# Editing a minibinder against ribosomal RNA small subunit methyltransferase G

The target is ribosomal RNA small subunit methyltransferase G from Bacillota.

Target sequence: MSKEEFIELLKNKGIILSDKQIEQFDKYFKLLVEWNEKMNLTAITDEESVYLKHFYDSITIAFDFEFASQSIVDVGAGAGFPSIPLKIIYPDLKVTIVDSLTKRITFLNHLFGALELTNCKAISARAEEYAKENREKCDVVMARAVARLNILDELCLPLVKVGGYFLSLKGLKADEELNEAKKGIGILGGKVGSVNDFTLTNDNHRSNIIIKKVKATPNKYPRMFAKIKKQPL

Starting binder: MSFEDAMFAFGKRMKESIREVGSFPVRNRDDLVELMRREAKAFFEANGVPFVEDEFDERAMFLLLDYIDEMEEALERALRRR

The two are predicted to dock like this:
């Protein structure tokens, strides 16, 4: 996906980038490649692949969910995906990234300054430990991860306010994971709102899942990571 | 070399680890993750770094995302061979 294709496809979805936002994405790409030489931020470093598989992929959730000024916790965002492409487009978002790798936090802090992003912070923590101290405080929790949905649900749903949302960006078909996770979602106070299956322009499968927080999560969740992994709900 | 440094160094070799999927009885994503864990353990030990499964698994849930398309293709190939 070239820069020109990226701009045009977003325009066709009603997202018109300003000159500043176009420059922010260009700078993000250049910083990502530069810092990836010093640390492992991503395996995807070619410009067209970054624009497709990181930037555009991250933004696809905005086709099904209305962003404005929400407080967002992004769990395991790595080099800032999906939340920072969304923050560029919706500058009033309040973003907290939680990632257990300290080198990624260093990159993210540099990125926030370089892109002139306000109301962004990155915290070095494990997701389940962060959730214990920050229960039900954010409007939206996001995760773009390989982990199975039933594991992600217990890491993420405790963070979000009743009436808020968990947005799960999956790179695989969601149907089997949804079936196995449905009981645990209910226990954690969530309800599946929508499932949006699609392919990126290169036939890569994606599934964006919107889960509404309808009840408080019981205080015994999240459990220790070893237990979540071994016996997911 | 720290555990974090070993995670980053292993990440650079991830495509090679995924390429070996067809040599093992992979039936689902969990089998693929177990293969990656085995390859990571061998890599850590070869570099003198103790392998801690729960620390690896916590980080791998988020690090393997960059290879999701390669993982899907490898799984499809393995299933077609069954």
């Amino acid at each position: 996906m070239s820069k020109e294709e990226f701009i045009e496809l977003l325009k066709n979805k009603g997202i018109i980038l300003s000159d500043k936002q176009i420059e922010q994405f260009d700078k993000y790409f250049k910083l990502l490649v530069e810092w990836n030489e010093k640390m492992n931020l991503t395996a995807i470093t070619d410009e067209e692949s970054v624009y497709l598989k990181h930037f555009y992929d991250s933004i696809t959730i905005a086709f099904d969910f209305e962003f404005a000024s929400q407080s967002i916790v992004d769990v395991g965002a790595g080099a800032g995906f999906p939340s920072i492409p969304l923050k560029i487009i919706y500058p009033d978002l309040k973003v907290t990234i939680v990632d257990s790798l300290t080198k990624r936090i260093t990159f993210l802090n540099h990125l926030f300054g370089a892109l002139e992003l306000t109301n962004c912070k990155a915290i070095s923590a494990r997701a389940e430990e962060y959730a214990k101290e920050n229960r039900e405080k954010c409007d939206v929790v996001m995760a773009r991860a390989v982990a199975r949905l039933n594991i992600l649900d217990e890491l993420c749903l405790p963070l979000v306010k009743v009436g808020g949302y968990f947005l799960s960006l999956k790179g695989l078909k969601a149907d089997e994971e949804l079936n196995e996770a449905k009981k645990g979602i209910g226990i954690l106070g969530g309800k599946v709102g929508s499932v949006n299956d699609f392919t990126l322009t290169n036939d890569n499968h994606r599934s964006n899942i919107i889960i509404k927080k309808v009840k408080a999560t019981p205080n015994k969740y999240p459990r220790m990571f070893a237990k979540i992994k071994k016996q997911p709900l | 070399m720290s555990f974090e440094d070993a995670m980053f160094a292993f990440g650079k070799r991830m495509k090679e680890s995924i390429r070996e999927v067809g040599s093992f009885p992979v039936r689902n994503r969990d089998d693929l993750v177990e293969l990656m864990r085995r390859e990571a353990k061998a890599f850590f030990e070869a570099n003198g770094v103790p392998f801690v499964e729960d620390e690896f698994d916590e980080r791998a849930m988020f690090l393997l995302l960059d290879y999701i398309d390669e993982m899907e293709e490898a799984l499809e190939r393995a299933l077609r061979r069954r």

All structures and binding changes described here are computed predictions, not laboratory measurements.

## Leucine 65 to valine and tyrosine 67 to tryptophan

In the binder's third helix, Leu65 rests against target Arg144, Ala145 and Val146, and Tyr67 against target Ala43. Does changing them to valine and tryptophan strengthen the binder's hold?

Result: Yes, predicted binding is far stronger, and this mutant becomes the current lead. Val65 touches only target Arg144, while Trp67 stays on Ala43. A smaller side chain and a broader ring may fit better, but the contacts neither explain the gain nor single out either edit.

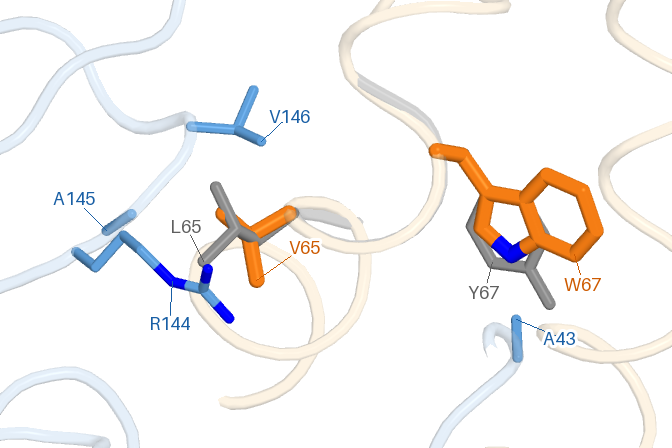
Leucine 65 to valine and tyrosine 67 to tryptophan, with old side chains gray, new ones orange, and target Ala43, Arg144, Ala145 and Val146 blue. Throughout, dashed lines are the polar contacts of just the one model drawn; the text follows the consensus of the predictions, so the two can differ.

## Glutamate 58 to glutamine and phenylalanine 62 to leucine

In the same helix, Glu58 hydrogen-bonds to target Ser100 and lies against Arg126 and Phe225, near the like-charged Glu128. Binder Phe62 covers target Val75, Gly76 and Ala145. If the binder carried glutamine and leucine here, would binding get stronger?

Result: No, it is predicted to weaken sharply. Gln58 loses the hydrogen bond, and Leu62 reaches only target Gly76. Binder Asp30 also loses its salt bridge to target Arg148. Any of these losses could contribute.

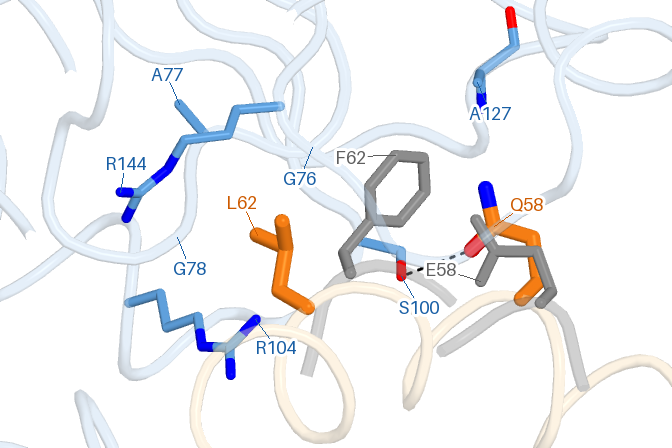
Glutamate 58 to glutamine and phenylalanine 62 to leucine, with target Gly76, Ser100 and Arg144.

## Phenylalanine 62 to leucine and isoleucine 68 to threonine

The same Phe62 edit now comes with threonine replacing binder Ile68, which touches target Val146 and Gly171. Does binding go up, go down or stay flat?

Result: Down, by a large predicted margin. Leu62 again keeps only target Gly76, and Thr68 only Gly171. Suspicion falls on losing the aromatic ring, although neither paired mutant isolates that edit.

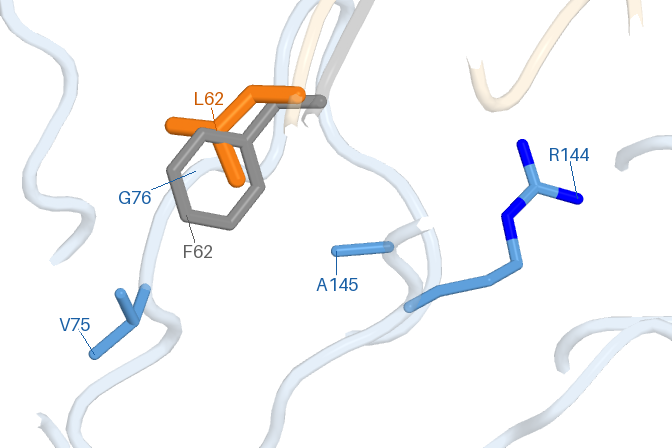
Phenylalanine 62 to leucine, with target Val75, Gly76, Arg144 and Ala145.

## Aspartate 30 to glutamate and glutamate 53 to proline

Asp30, in the binder's second helix, forms a salt bridge with target Arg148. Glu53, in the third, pairs with target Lys229. Do glutamate and proline at these positions tighten the hold?

Result: No, modelled binding gets weaker. Glu30 keeps its bridge, but Pro53 only grazes target Lys229. The lost charge or proline's rigid backbone might be responsible.

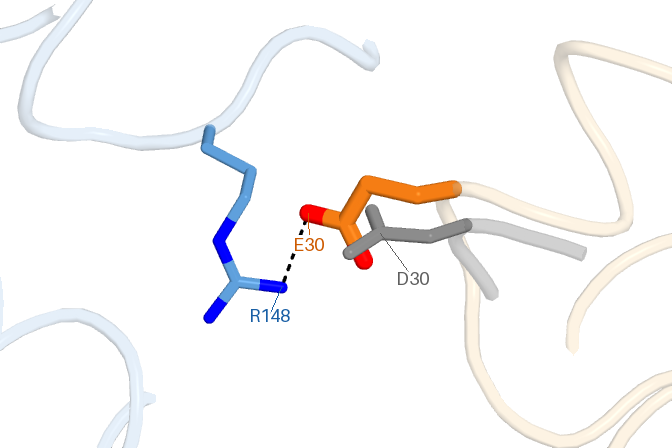
Aspartate 30 to glutamate, with target Arg148.

## Glutamate 76 to leucine

Glu76, late in the binder's third helix, makes no lasting contact with the target. Would binding get stronger with leucine there?

Result: No, it is expected to stay about the same, and the edit is not kept. Leucine also finds no stable partner, so its hydrophobic surface probably goes unused.

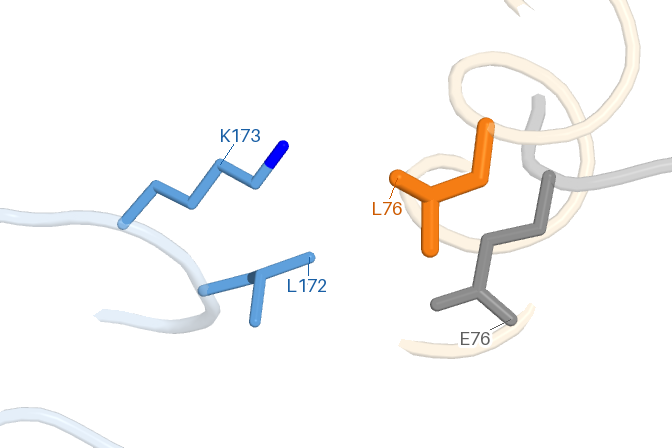
Glutamate 76 to leucine, with target Leu172 and Lys173.

## Aspartate 66 to glutamate

Binder Asp66, in the third helix, sits against the target loop from Thr42 to Ile44, hydrogen-bonding to Thr42 and the Ala43 backbone. Up, down or flat: how does glutamate affect binding?

Result: Flat in the prediction, so the current lead stands. Glu66 preserves those bonds and trades packing against target Ala43 for His54, while binder Lys12 gains a hydrogen bond to target Asn40. The loop seems to accept either acid.

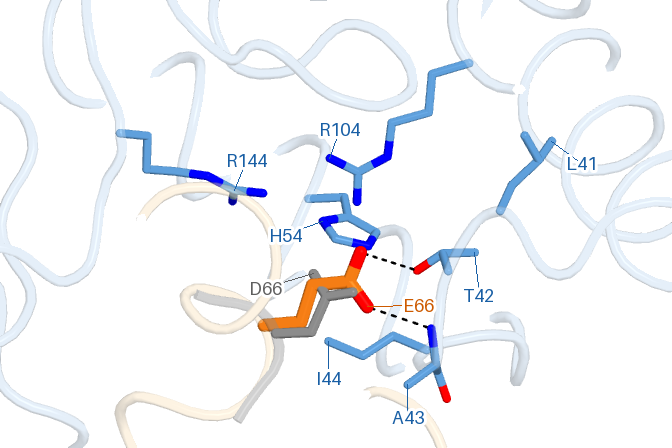
Aspartate 66 to glutamate, with target Thr42, Ala43, Ile44 and His54.

## Methionine 61 to isoleucine

Met61, in the binder's third helix, makes a backbone hydrogen bond with target Val146 and nestles against Ala147, Leu155 and Phe225. Does isoleucine strengthen the hold?

Result: No, predicted binding gets weaker. Ile61 retains everything except target Leu155. The shorter, branched side chain probably lacks methionine's reach into this hydrophobic patch.

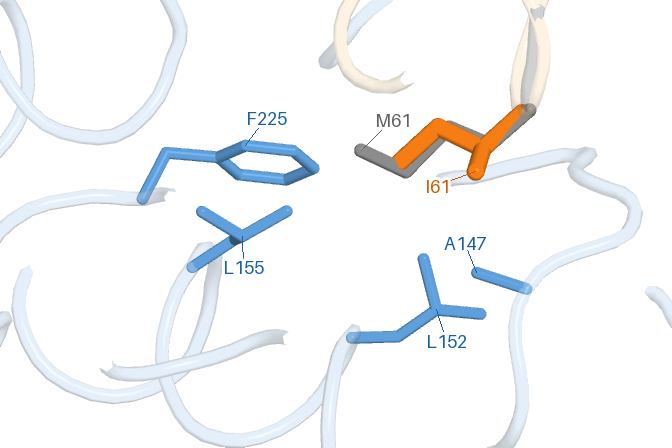
Methionine 61 to isoleucine, with target Ala147, Leu152, Leu155 and Phe225.

## Glutamate 53 to glycine

Binder Glu53 pairs with target Lys229. If the binder carried glycine instead, would it bind more strongly?

Result: No, computed binding stays about the same, and Glu53 is retained. The bridge disappears, but binder Asp54 gains one to target Arg126, and binder Glu58 bonds to the target's Ala127 backbone, perhaps compensating. Lost charge alone therefore seems unlikely to explain the proline mutant.

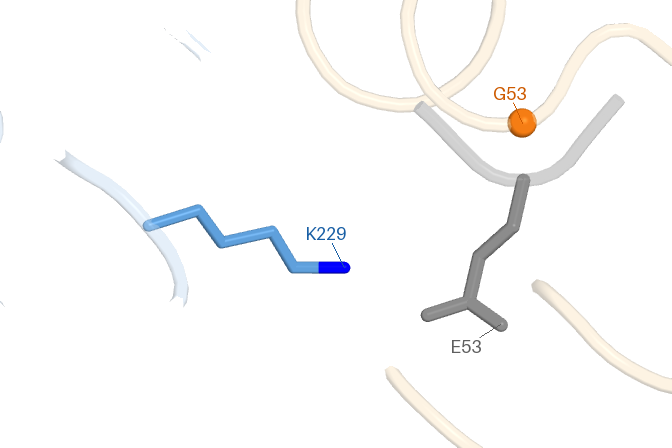
Glutamate 53 to glycine, with target Lys229.

## Glutamate 4 to tyrosine

Glu4, in the binder's first helix, touches target Leu101 and hydrogen-bonds to the Thr102 side chain and the backbone of Thr102 and Lys103. Is binding up, down or flat with tyrosine?

Result: Down, and steeply, in the prediction. Tyr4 still touches target Leu101 but bonds to the Asn40 backbone instead, and binder Phe8 slips off target Leu101 and Lys103. Glutamate's carboxylate probably caps the start of a target helix, a role that suits a bulky neutral ring poorly.

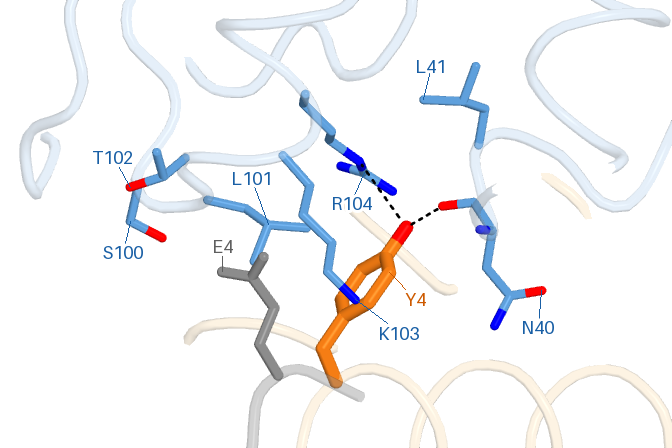
Glutamate 4 to tyrosine, with target Asn40, Leu101, Thr102 and Lys103.

## Aspartate 30 to glutamate

Binder Asp30 pairs with target Arg148. Does lengthening it to glutamate, with no other edit, strengthen binding?

Result: No, predicted binding stays roughly where it was, and the current lead is unchanged. Glu30 keeps the salt bridge and adds packing against the arginine. This points to proline as the likely liability in the earlier pair.

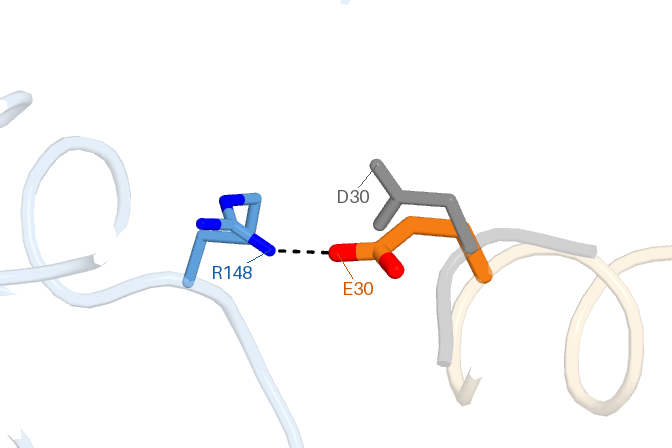
Aspartate 30 to glutamate, beside target Arg148.

## Phenylalanine 62 to methionine

The ring of binder Phe62 spans target Val75, Gly76 and Ala145. Would binding get stronger with methionine?

Result: No, it is predicted to weaken greatly. Like leucine, methionine touches only target Gly76. This single edit suggests that being hydrophobic is not enough, and that the site needs a broad, flat ring.

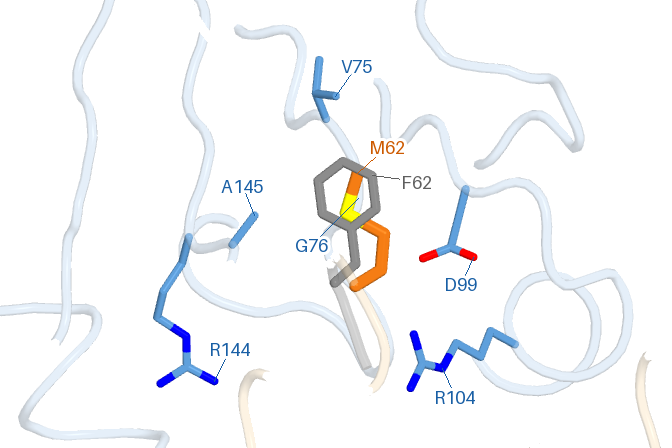
Phenylalanine 62 to methionine, with target Val75, Gly76 and Ala145.

## Phenylalanine 8 to tryptophan and glutamate 53 to histidine

Phe8, in the binder's first helix, lies among target Asn40, Leu101, Lys103 and Arg104, while binder Glu53 pairs with target Lys229. Up, down or flat: how does this mutant affect binding?

Result: Down, as modelled. Trp8 exchanges target Lys103 for Leu41, and His53 has no consistent partner. Since glycine is tolerated at 53, the larger ring may be at fault, though histidine could carry its own cost.

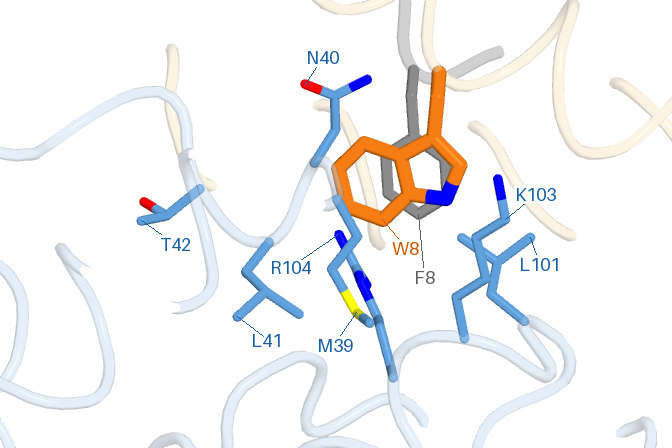
Phenylalanine 8 to tryptophan, with target Asn40, Leu41, Leu101, Lys103 and Arg104.

## Glutamate 4 to tyrosine and aspartate 69 to glutamate

Binder Glu4 bonds to target Thr102 and Lys103. Asp69, in the binder's third helix, forms salt bridges with target Lys53 and Arg206 and touches Asn204. Do tyrosine and glutamate together improve the hold?

Result: No, predicted binding is far weaker. The binder cannot be placed reliably, so its new contacts are unknown. Tyr4 is damaging alone and may be sufficient cause, leaving the effect of Glu69 unresolved.

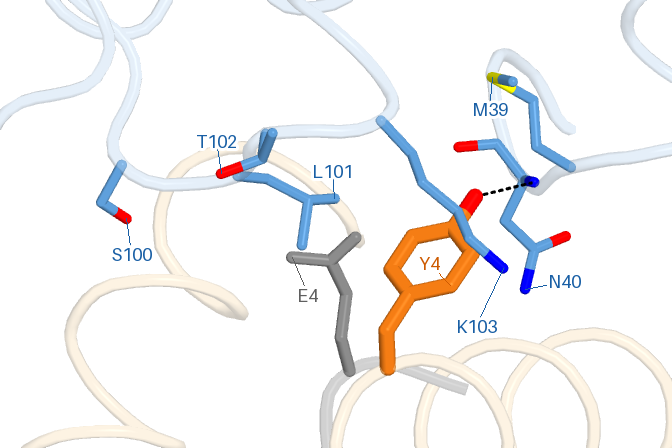
Glutamate 4 to tyrosine, with target Asn40, Leu101, Thr102 and Lys103.

## Leucine 64 to phenylalanine

Leu64, in the binder's third helix, leans on target Val146. If the binder carried phenylalanine here, would binding get stronger?

Result: Yes, it is predicted to strengthen, and the edit joins the current lead. Phe64 only brushes target Asn40 and Val146, so the benefit may be indirect. Binder Phe8 gains contact with target Met39, and binder Asp66 a hydrogen bond to target His54. These may outweigh the losses, which include salt bridges from binder Arg29 to target Glu177 and binder Asp69 to target Lys53.

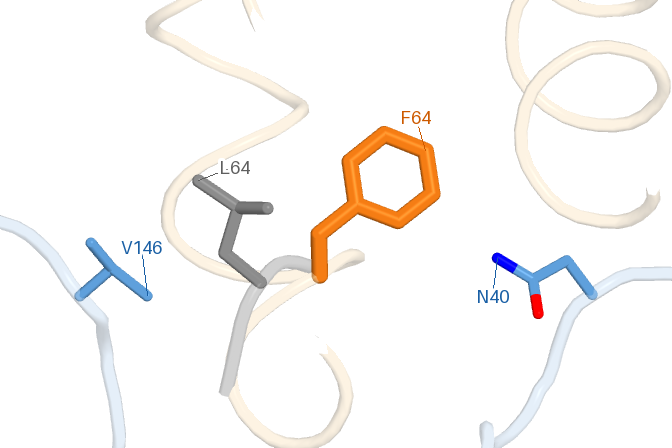
Leucine 64 to phenylalanine, with target Asn40 and Val146.

## Serine 17 to methionine

Ser17, in the binder's first helix, has no persistent contact with the target. Is binding up, down or flat with methionine?

Result: Up in the prediction, making this mutant the current lead. Met17 does not engage the target either. However, binder Trp67 now reaches target Asn40 and Leu41, and binder Asp66 reaches target Ile44, while binder Glu76 loses its packing against target Asp203. Methionine may stabilize the binder's helices, though its own contacts offer no explanation.

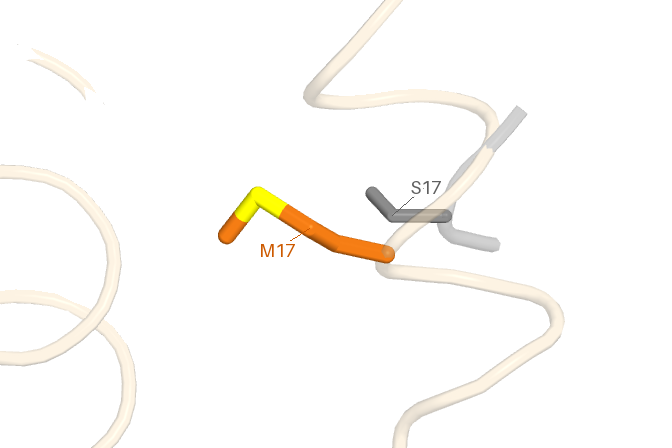
Serine 17 to methionine, with no target residue close enough to draw.

## What this target wants from a binder

The best design overall combines serine 17 to methionine, leucine 64 to phenylalanine, leucine 65 to valine and tyrosine 67 to tryptophan. Its predicted binding is far stronger than that of the starting binder.

Final binder: MSFEDAMFAFGKRMKEMIREVGSFPVRNRDDLVELMRREAKAFFEANGVPFVEDEFDERAMFLFVDWIDEMEEALERALRRR

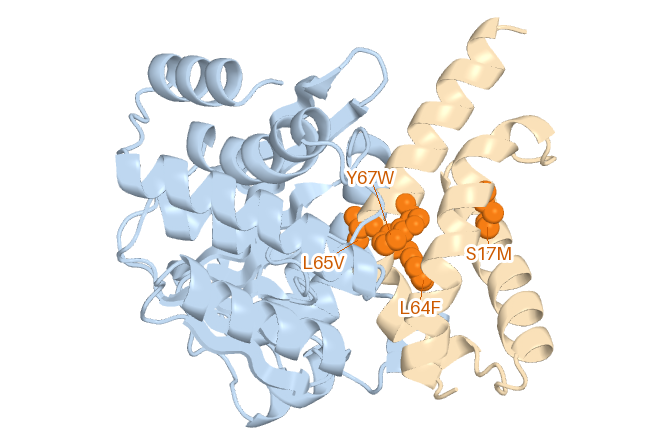
The final complex, with the target pale blue, the binder pale orange and side chains that differ from the start as orange spheres.

The predictions favor a hydrophobic center on the binder's third helix: aromatic Phe62 over target Val75, Gly76 and Ala145, and long, flexible Met61 against target Ala147 and Phe225. They also favor binder Val65 and Trp67, tested only together, and Phe64 and Met17, which appear to help indirectly.

Around that center, they favor acids that hydrogen-bond to the target backbone: Glu4 at target Thr102 and Lys103, and either aspartate or glutamate at 66 for target Ala43. Binder Phe8 adds packing beside target Leu101. The outer salt bridges look more forgiving, since binder position 30 accepts either acid and 53 tolerates glycine.

The predictions argue against replacing the binder's ring at 62 with an aliphatic chain, against isoleucine at 61 and against tyrosine at 4. Proline at 53 and tryptophan at 8 also look unfavorable, though that evidence comes from paired edits.